User: The target is Prp, a ribosomal processing cysteine protease from the Terrabacteria group, and the binder is a nanobody.

Target sequence: MIKVKLTKNNNYYKRIIITGHANYDDFGKDIVCAAVSSTVITSVNSCLTIDNESISYEDKNGLDIKVLKDDEVTTKIINVMITNLYELEKAYPKNIKIKEENNE

Starting nanobody: EVQLVESGGGLVQAGGSLRLFCAASGFTVSDYDMAWLRQAPGKRREWVALIDYDGSTKYADSVKDRFTISRDNAKNTVSLQMNSLKPEDTAIYFCARVFLDAVTLWGQGTQVTVSS

The predicted pose of the binder on its target:
């Protein structure tokens, strides 16, 4: 199962942690793994290409994204990424689990 | 800089054995999913073996029980032991760093040729 932990502060996502594996199909054929990785890699690269200080990430033992700026562009990219992850959870509820925490 | 450098490829007779090595620099292999892929002439690149960051291993059916993926954390290397080699195993073998079935870093590849 892919586990996504979202940390939200005052309507802004501040941290996204992705761990585990979907176990939907064999390695290299797992469309759920591929969909999640494509979604998050594209979003991380988009943020960093526009502003290399907008986010930071650590890709050891999964992926840990810290959102460092609350600007409109960064917020929109991150919100679209998370919307797409929720749509993937709806499509593959046995393979993806999203948990959202508020730190307000 | 991050990179992967494969070694240990060469010419071997059918039924023989070969061990491939992948040296990583700029990151620690045990923190990542690592894989071997291969590409034969005129064919698409295919997955051969994977080792998860938690140490679990997976193999393509065509190499199961003949190939073994392992890592050496002290040397920061990943290896592929290939036994009972067949002419169909002839390919360029690539070491890869992986995130959820996406390759995030490629090696340059090493040629393995299995003669009959």
């Amino acid at each position: 199962m892919i586990k996504v932990k979202l940390t939200k502060n005052n309507n802004y996502y501040k941290r996204i942690i992705i761990t585990g594996h979907a176990n939907y199909d064999d390695f290299g054929k797992d469309i759920v793994c591929a969909a999640v990785s494509s979604t998050v890699i594209t979003s991380v690269n988009s943020c960093l290409t526009i502003d290399n200080e907008s986010i930071s990430y650590e890709d050891k033992n999964g992926l840990d994204i810290k959102v460092l700026k609350d600007d409109e562009v960064t917020t929109k990219i991150i919100n679209v990424m998370i919307t797409n992850l929720y749509e993937l959870e709806k499509a593959y509820p046995k393979n993806i689990k999203i948990k959202e925490e508020n730190n307000e | 800089e991050v990179q992967l450098v494969e070694s240990g490829g060469g010419l071997v007779q059918a039924g023989g054995s070969l061990r491939l090595f992948c040296a990583a620099s700029g990151f620690t292999v045990s923190d990542y999913d690592m894989a071997w892929l291969r590409q034969a002439p005129g064919k698409r690149r295919e997955w051969v073996a994977l080792i998860d960051y938690d140490g679990s291993t997976k193999y393509a059916d065509s190499v199961k029980d003949r190939f073994t993926i392992s890592r050496d954390n002290a040397k920061n290397t990943v290896s592929l032991q290939m036994n009972s080699l067949k002419p169909e195993d002839t390919a360029i073998y690539f070491c890869a760093r992986v995130f959820l079935d996406a390759v995030t870093l490629w090696g340059q590849g090493t040629q393995v040729t299995v003669s009959s």

What is the site like?

Expert: It includes a helical stretch from Cys33 to Ile41, neighbouring strands, and loops bearing His21, Phe27 and Asp59. Numbering is sequential along each chain, with no antibody scheme. All structures and binding effects here are predictions, not laboratory measurements. Each trial is compared with the parent, the best design so far, and only improvements carry forward.

User: The first trial makes Y32R and Y53N. Binder Tyr32 in CDR1 hydrogen-bonds to target Asp59, while Tyr53 in CDR2 contacts target Gly20, His21 and Asn61. What happens?

Expert: It comes out behind in the prediction. Arg32 forms a salt bridge with Asp59, but Asn53 reaches only Asn61. Losing the rings may outweigh the new charge pair.

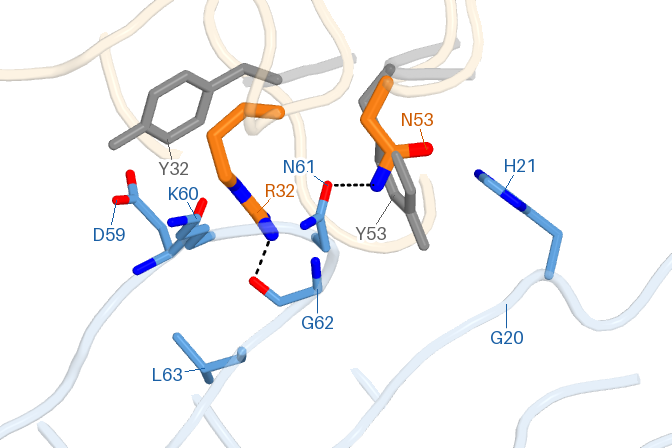
Y32R and Y53N near target His21, Asp59 and Asn61, with old side chains gray, new ones orange and target residues blue. These views use one predicted model apiece and draw its polar contacts as dashes; the text goes by what most predictions agree on, which may be fewer bonds.

User: What about T104W in CDR3, where threonine grazes target Ile41?

Expert: Predicted binding is far weaker, with no reliable placement of the binder. Tryptophan may be too bulky here.

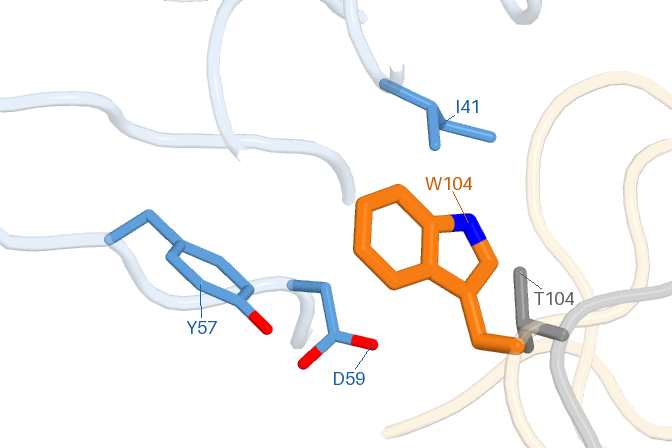
T104W near target Ile41, Tyr57 and Asp59.

User: And A102T? This CDR3 alanine brushes target Ser37 and Ile41.

Expert: It underperforms in silico. Thr102 hydrogen-bonds to Ser37, but binder Phe99 loses target Val40 and binder Leu100 loses target His21. The branched side chain may displace the loop.

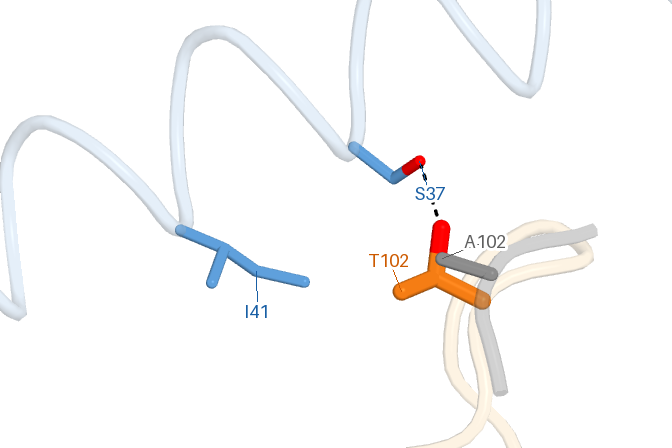
A102T beside target Ser37 and Ile41.

User: Next come Y53H and Y59S. Binder Tyr53 bonds to target Gly20's backbone, and binder Tyr59 skims target Phe27.

Expert: The prediction is about level. His53 keeps only target Asn61 and Ser59 remains peripheral, so the Gly20 bond seems dispensable.

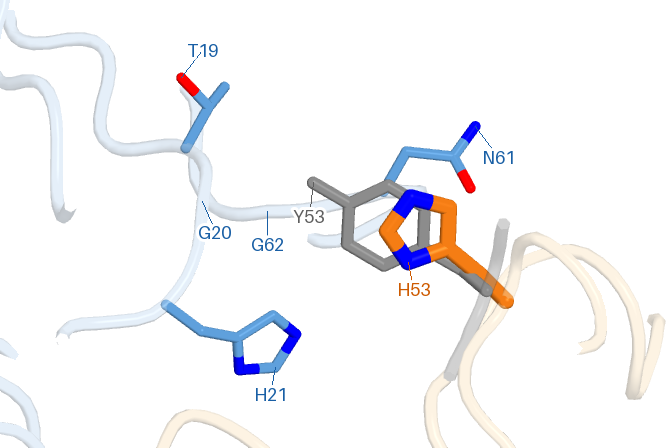
Y53H near target Gly20, His21 and Asn61.

User: What does L100I do? This CDR3 leucine nestles among target Ile2, His21, Cys33 and Val36, its backbone bonded to Ser37.

Expert: It falls far behind in the prediction, yielding no trustworthy complex. Isoleucine branches closer to the backbone, so the pocket probably selects for shape as well as hydrophobicity.

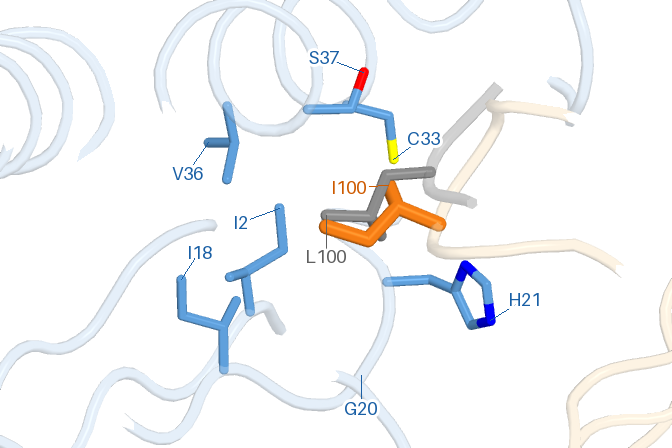
L100I among target Ile2, His21, Cys33 and Val36.

User: Suppose L100I comes with Y53F, removing the hydroxyl from the ring beside target His21?

Expert: Predicted binding is again far weaker, and the arrangement uncertain. L100I alone does that, so little is learned about Phe53.

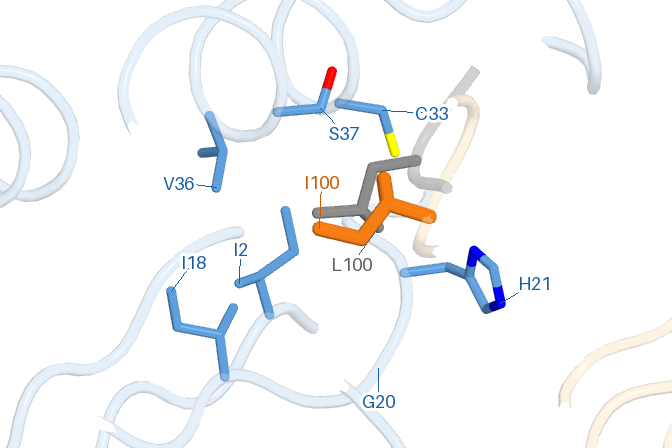
L100I near target Ile2, Val36 and Ser37.

User: How about shortening that leucine with L100A, alongside K58S? Binder Lys58 in CDR2 rests against target Phe27.

Expert: The pair underperforms badly in silico, without a dependable structure. Alanine likely leaves the pocket underfilled, though Ser58 may contribute.

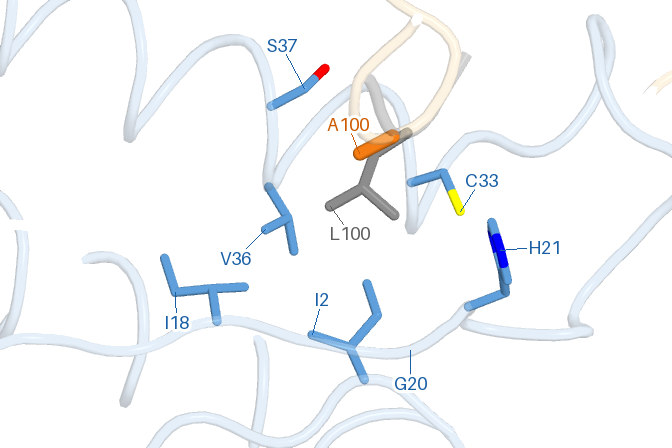
L100A among target Ile2, Cys33 and Val36.

User: Now Y59P, at the edge of target Phe27, and D101S. Binder Asp101 in CDR3 bonds to the backbone of target Gly28 and Asp30.

Expert: Predicted binding is essentially unchanged. Pro59 makes no lasting contact, while Ser101 bonds to target Ala34 and Ser37, perhaps compensating for the lost loop bonds.

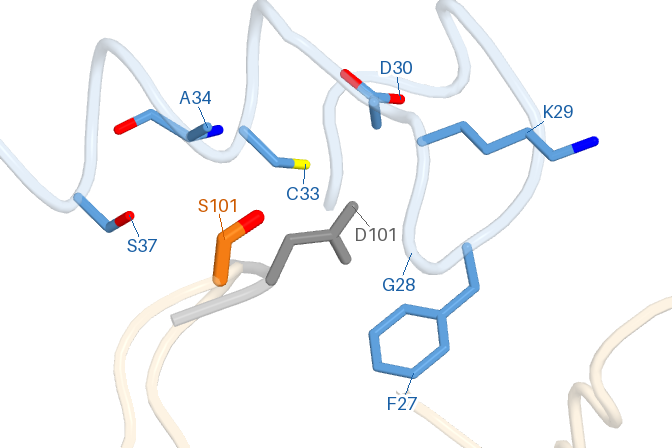
D101S near target Gly28, Asp30, Ala34 and Ser37.

User: What of S30G, Y32I and D33N in CDR1? The old residues respectively brush target Asn61, bond to Asp59 and bond to His21.

Expert: They come out far behind in the prediction. Ile32 touches Asp59 without hydrogen bonding, Asn33 retains the His21 bond, and binder Leu100 loses its bond to target Ser37. The disturbance seems to reach CDR3, but no single change can be blamed.

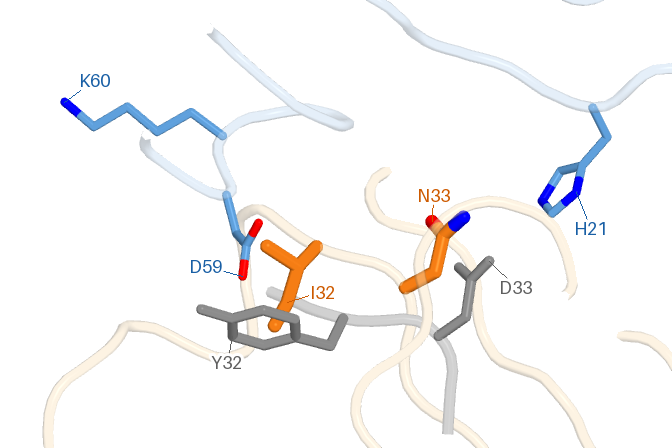
Y32I and D33N near target His21, Asp59 and Lys60.

User: And Y32K, L100F and D101G, replacing the binder residues at target Asp59, the Val36 pocket and the Gly28 loop?

Expert: Predicted binding is much weaker, with no credible docking. Phenylalanine may overfill the pocket, although the other changes could matter too.

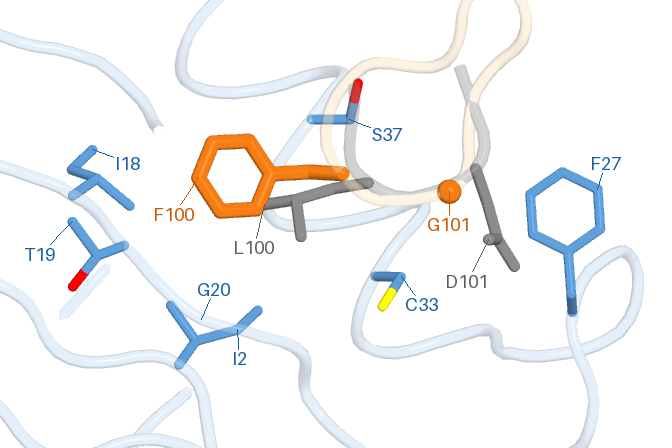
L100F and D101G near target Ile2, Phe27 and Cys33.

User: Next are S30N and T57I. Binder Ser30 just reaches target Asn61, and Thr57 in CDR2 has no stable target contact.

Expert: This outperforms the parent in silico and replaces it. Asn30 still only brushes Asn61 and Ile57 makes no regular contact, so the contacts leave the gain unexplained.

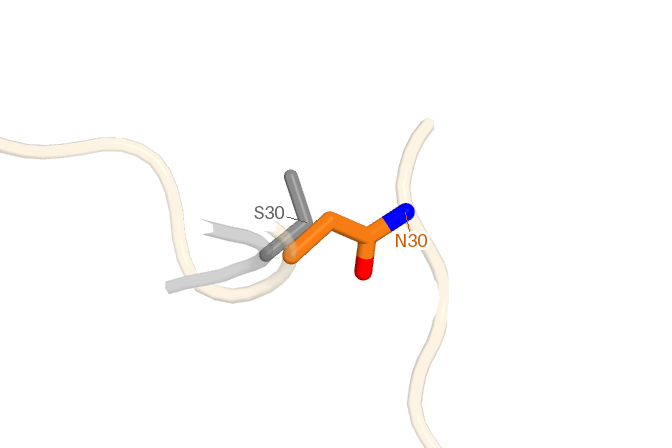
S30N, with no target residue close enough to draw.

User: What about D101Y? The aspartate lies against target Phe27 and Cys33 and bonds to the Gly28 loop.

Expert: It lands far behind in the prediction. Tyr101 touches target Phe27, Asp30 and Cys33 but makes no hydrogen bonds to the loop. In this parent, the ring seems to sacrifice polar anchoring.

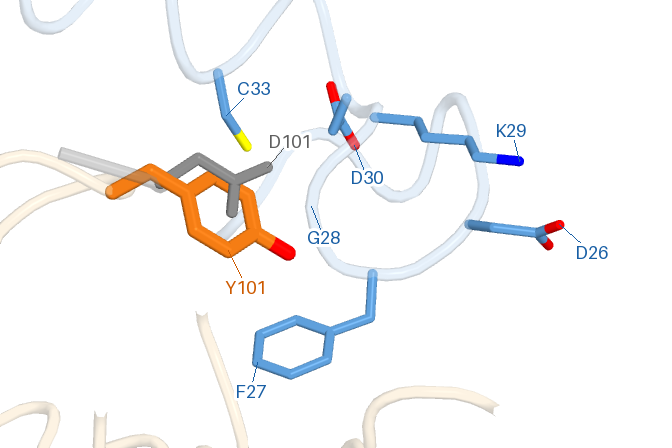
D101Y near target Phe27, Gly28, Asp30 and Cys33.

User: And D101L at that spot, with D31W? Binder Asp31 touches target Lys60 and shares a backbone bond with Asn61.

Expert: Predicted binding is far weaker, and the binder's position unresolved. Neither new side chain offers the acid's polar interactions, but their effects cannot be separated.

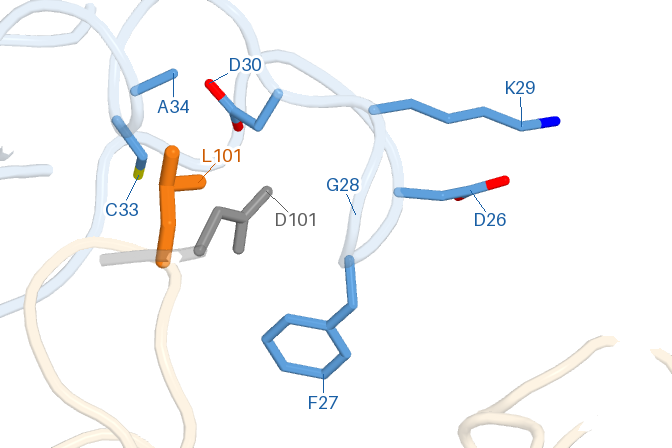
D101L near target Phe27, Gly28 and Asp30.

User: How does K58Y alone fare, replacing the lysine against target Phe27?

Expert: It underperforms by a wide margin in silico. Tyr58 keeps the Phe27 contact, but binder Asp33 loses target His21, and binder Asp61 approaches the like-charged target Asp26. These shifts may be costly in this parent, though the cause is uncertain.

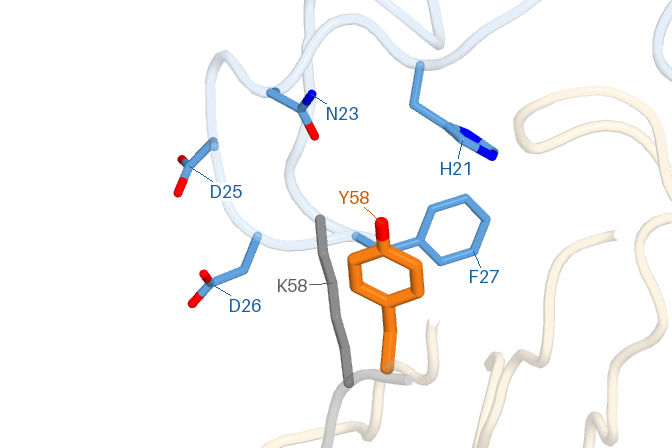
K58Y near target His21, Asp26 and Phe27.

User: And R97K? This CDR3 arginine forms a salt bridge with target Asp59.

Expert: The prediction hardly moves, so arginine stays. Lys97 preserves the bridge, suggesting either positive side chain serves.

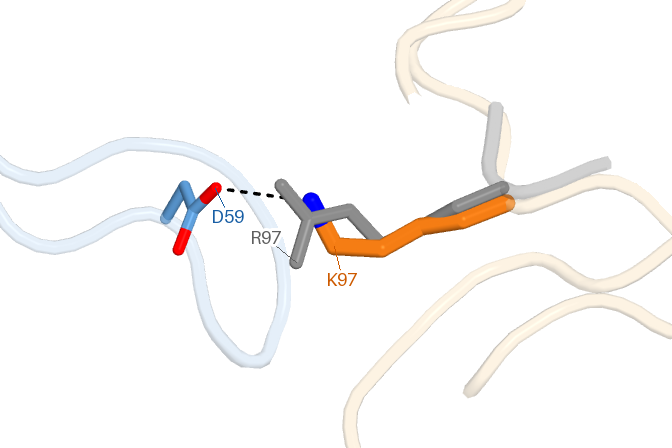
R97K beside target Asp59.

User: What about T104L? Binder Thr104 has no persistent target contact in this parent.

Expert: Predicted binding is stronger, making this the new parent. Leu104 settles against target Ile41 and Asp59, probably adding hydrophobic contact without tryptophan's bulk. The Asp33 loss and Asp61 approach seen with K58Y recur, so they alone cannot explain that setback.

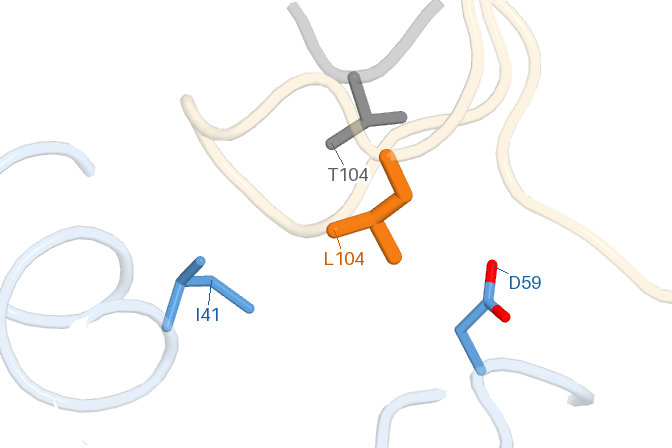
T104L beside target Ile41 and Asp59.

User: Now D52S, D54E and D101Y. In this parent, binder Asp52 bonds to target His21, Asp54 has no steady partner, and Asp101 contacts target Cys33, Ala34 and Ser37.

Expert: The trio comes out ahead in the prediction and carries forward. Ser52 only grazes His21, which bonds to binder Asp33 again, and Glu54 remains unengaged. Tyr101 now lies along target Phe27, Cys33 and Ala34 and hydrogen-bonds to the backbone of Gly28, Lys29 and Asp30. Given its earlier result, tyrosine's fit appears to depend on context, perhaps Leu104 or the CDR2 changes.

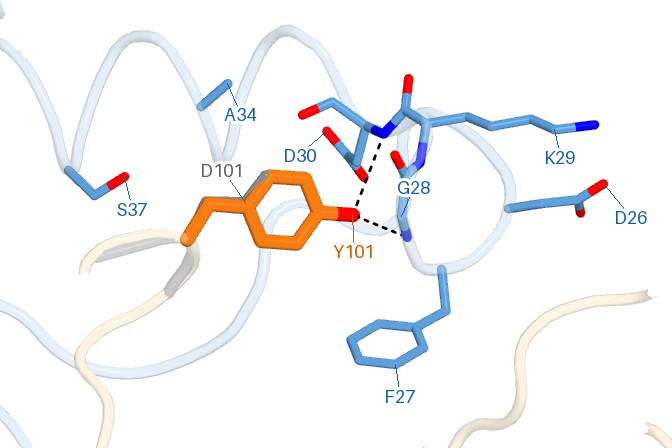
D101Y near target Phe27, Gly28, Lys29 and Asp30.

User: What happens with L50W and R97Y? Binder Leu50 in CDR2 touches target His21 and Phe27, and Arg97 pairs with target Asp59.

Expert: Predicted binding is much weaker. Trp50 keeps both neighbours, Tyr97 trades the salt bridge for a hydrogen bond, and binder Tyr101 loses its bond to target Gly28. Lost charge or added bulk could be responsible.

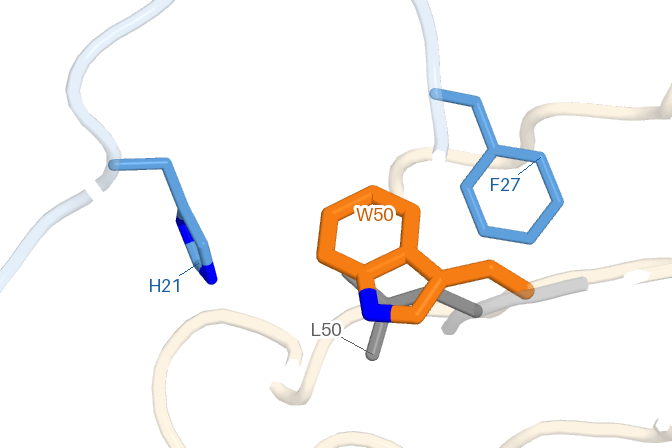
L50W beside target His21 and Phe27.

User: And N30K, S56N and K58Y? Binder Asn30 and Ser56 lack lasting contacts, while Lys58 bonds to target Asn23 and touches Phe27.

Expert: It ties with the parent in silico and is not kept. Lys30 and Asn56 stay unengaged, while Tyr58 gives up Asn23 and contacts His21 as well as Phe27. Its effect, too, seems to depend on the surrounding sequence.

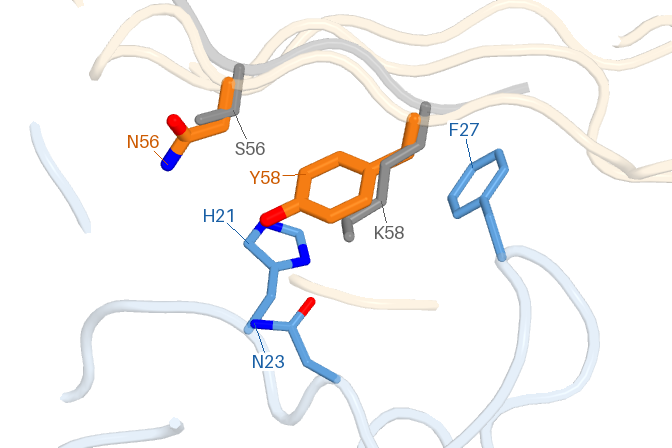
K58Y and S56N near target His21, Asn23 and Phe27.

User: Which design is best overall?

Expert: The one carrying S30N, D52S, D54E, T57I, D101Y and T104L. It comes out far ahead of the start in the prediction, with a confidently modelled interface.

Final nanobody: EVQLVESGGGLVQAGGSLRLFCAASGFTVNDYDMAWLRQAPGKRREWVALISYEGSIKYADSVKDRFTISRDNAKNTVSLQMNSLKPEDTAIYFCARVFLYAVLLWGQGTQVTVSS

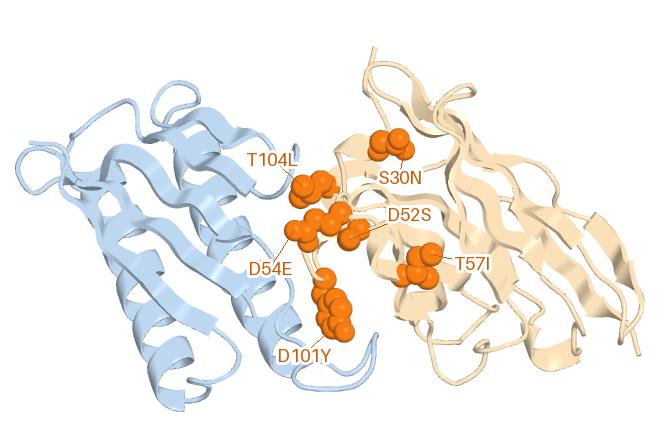
The final complex, with the target pale blue, the binder pale orange and side chains differing from the start as orange spheres.

User: So what does this target want from a binder?

Expert: The predictions favor a hydrophobic CDR3 against the target's helix: Phe99 at target Val40, Ile41 and Leu63, Leu100 in the pocket by Ile2 and Val36, a small Ala102, and a medium-sized Leu104 over Ile41. Binder position 101 suits a side chain that hydrogen-bonds to target backbone, with tyrosine favored only in the later background.

Around this core, they favor a positive residue at binder position 97 for target Asp59. The best design also keeps Asp31 by target Lys60, Tyr32 by Asp59, Asp33 at His21, and Trp47, Leu50 and Lys58 around Phe27. The predictions argue against replacing Leu100, putting threonine at 102 or tryptophan at 104, and assuming that tyrosine at 58 or 101 behaves alike in every parent.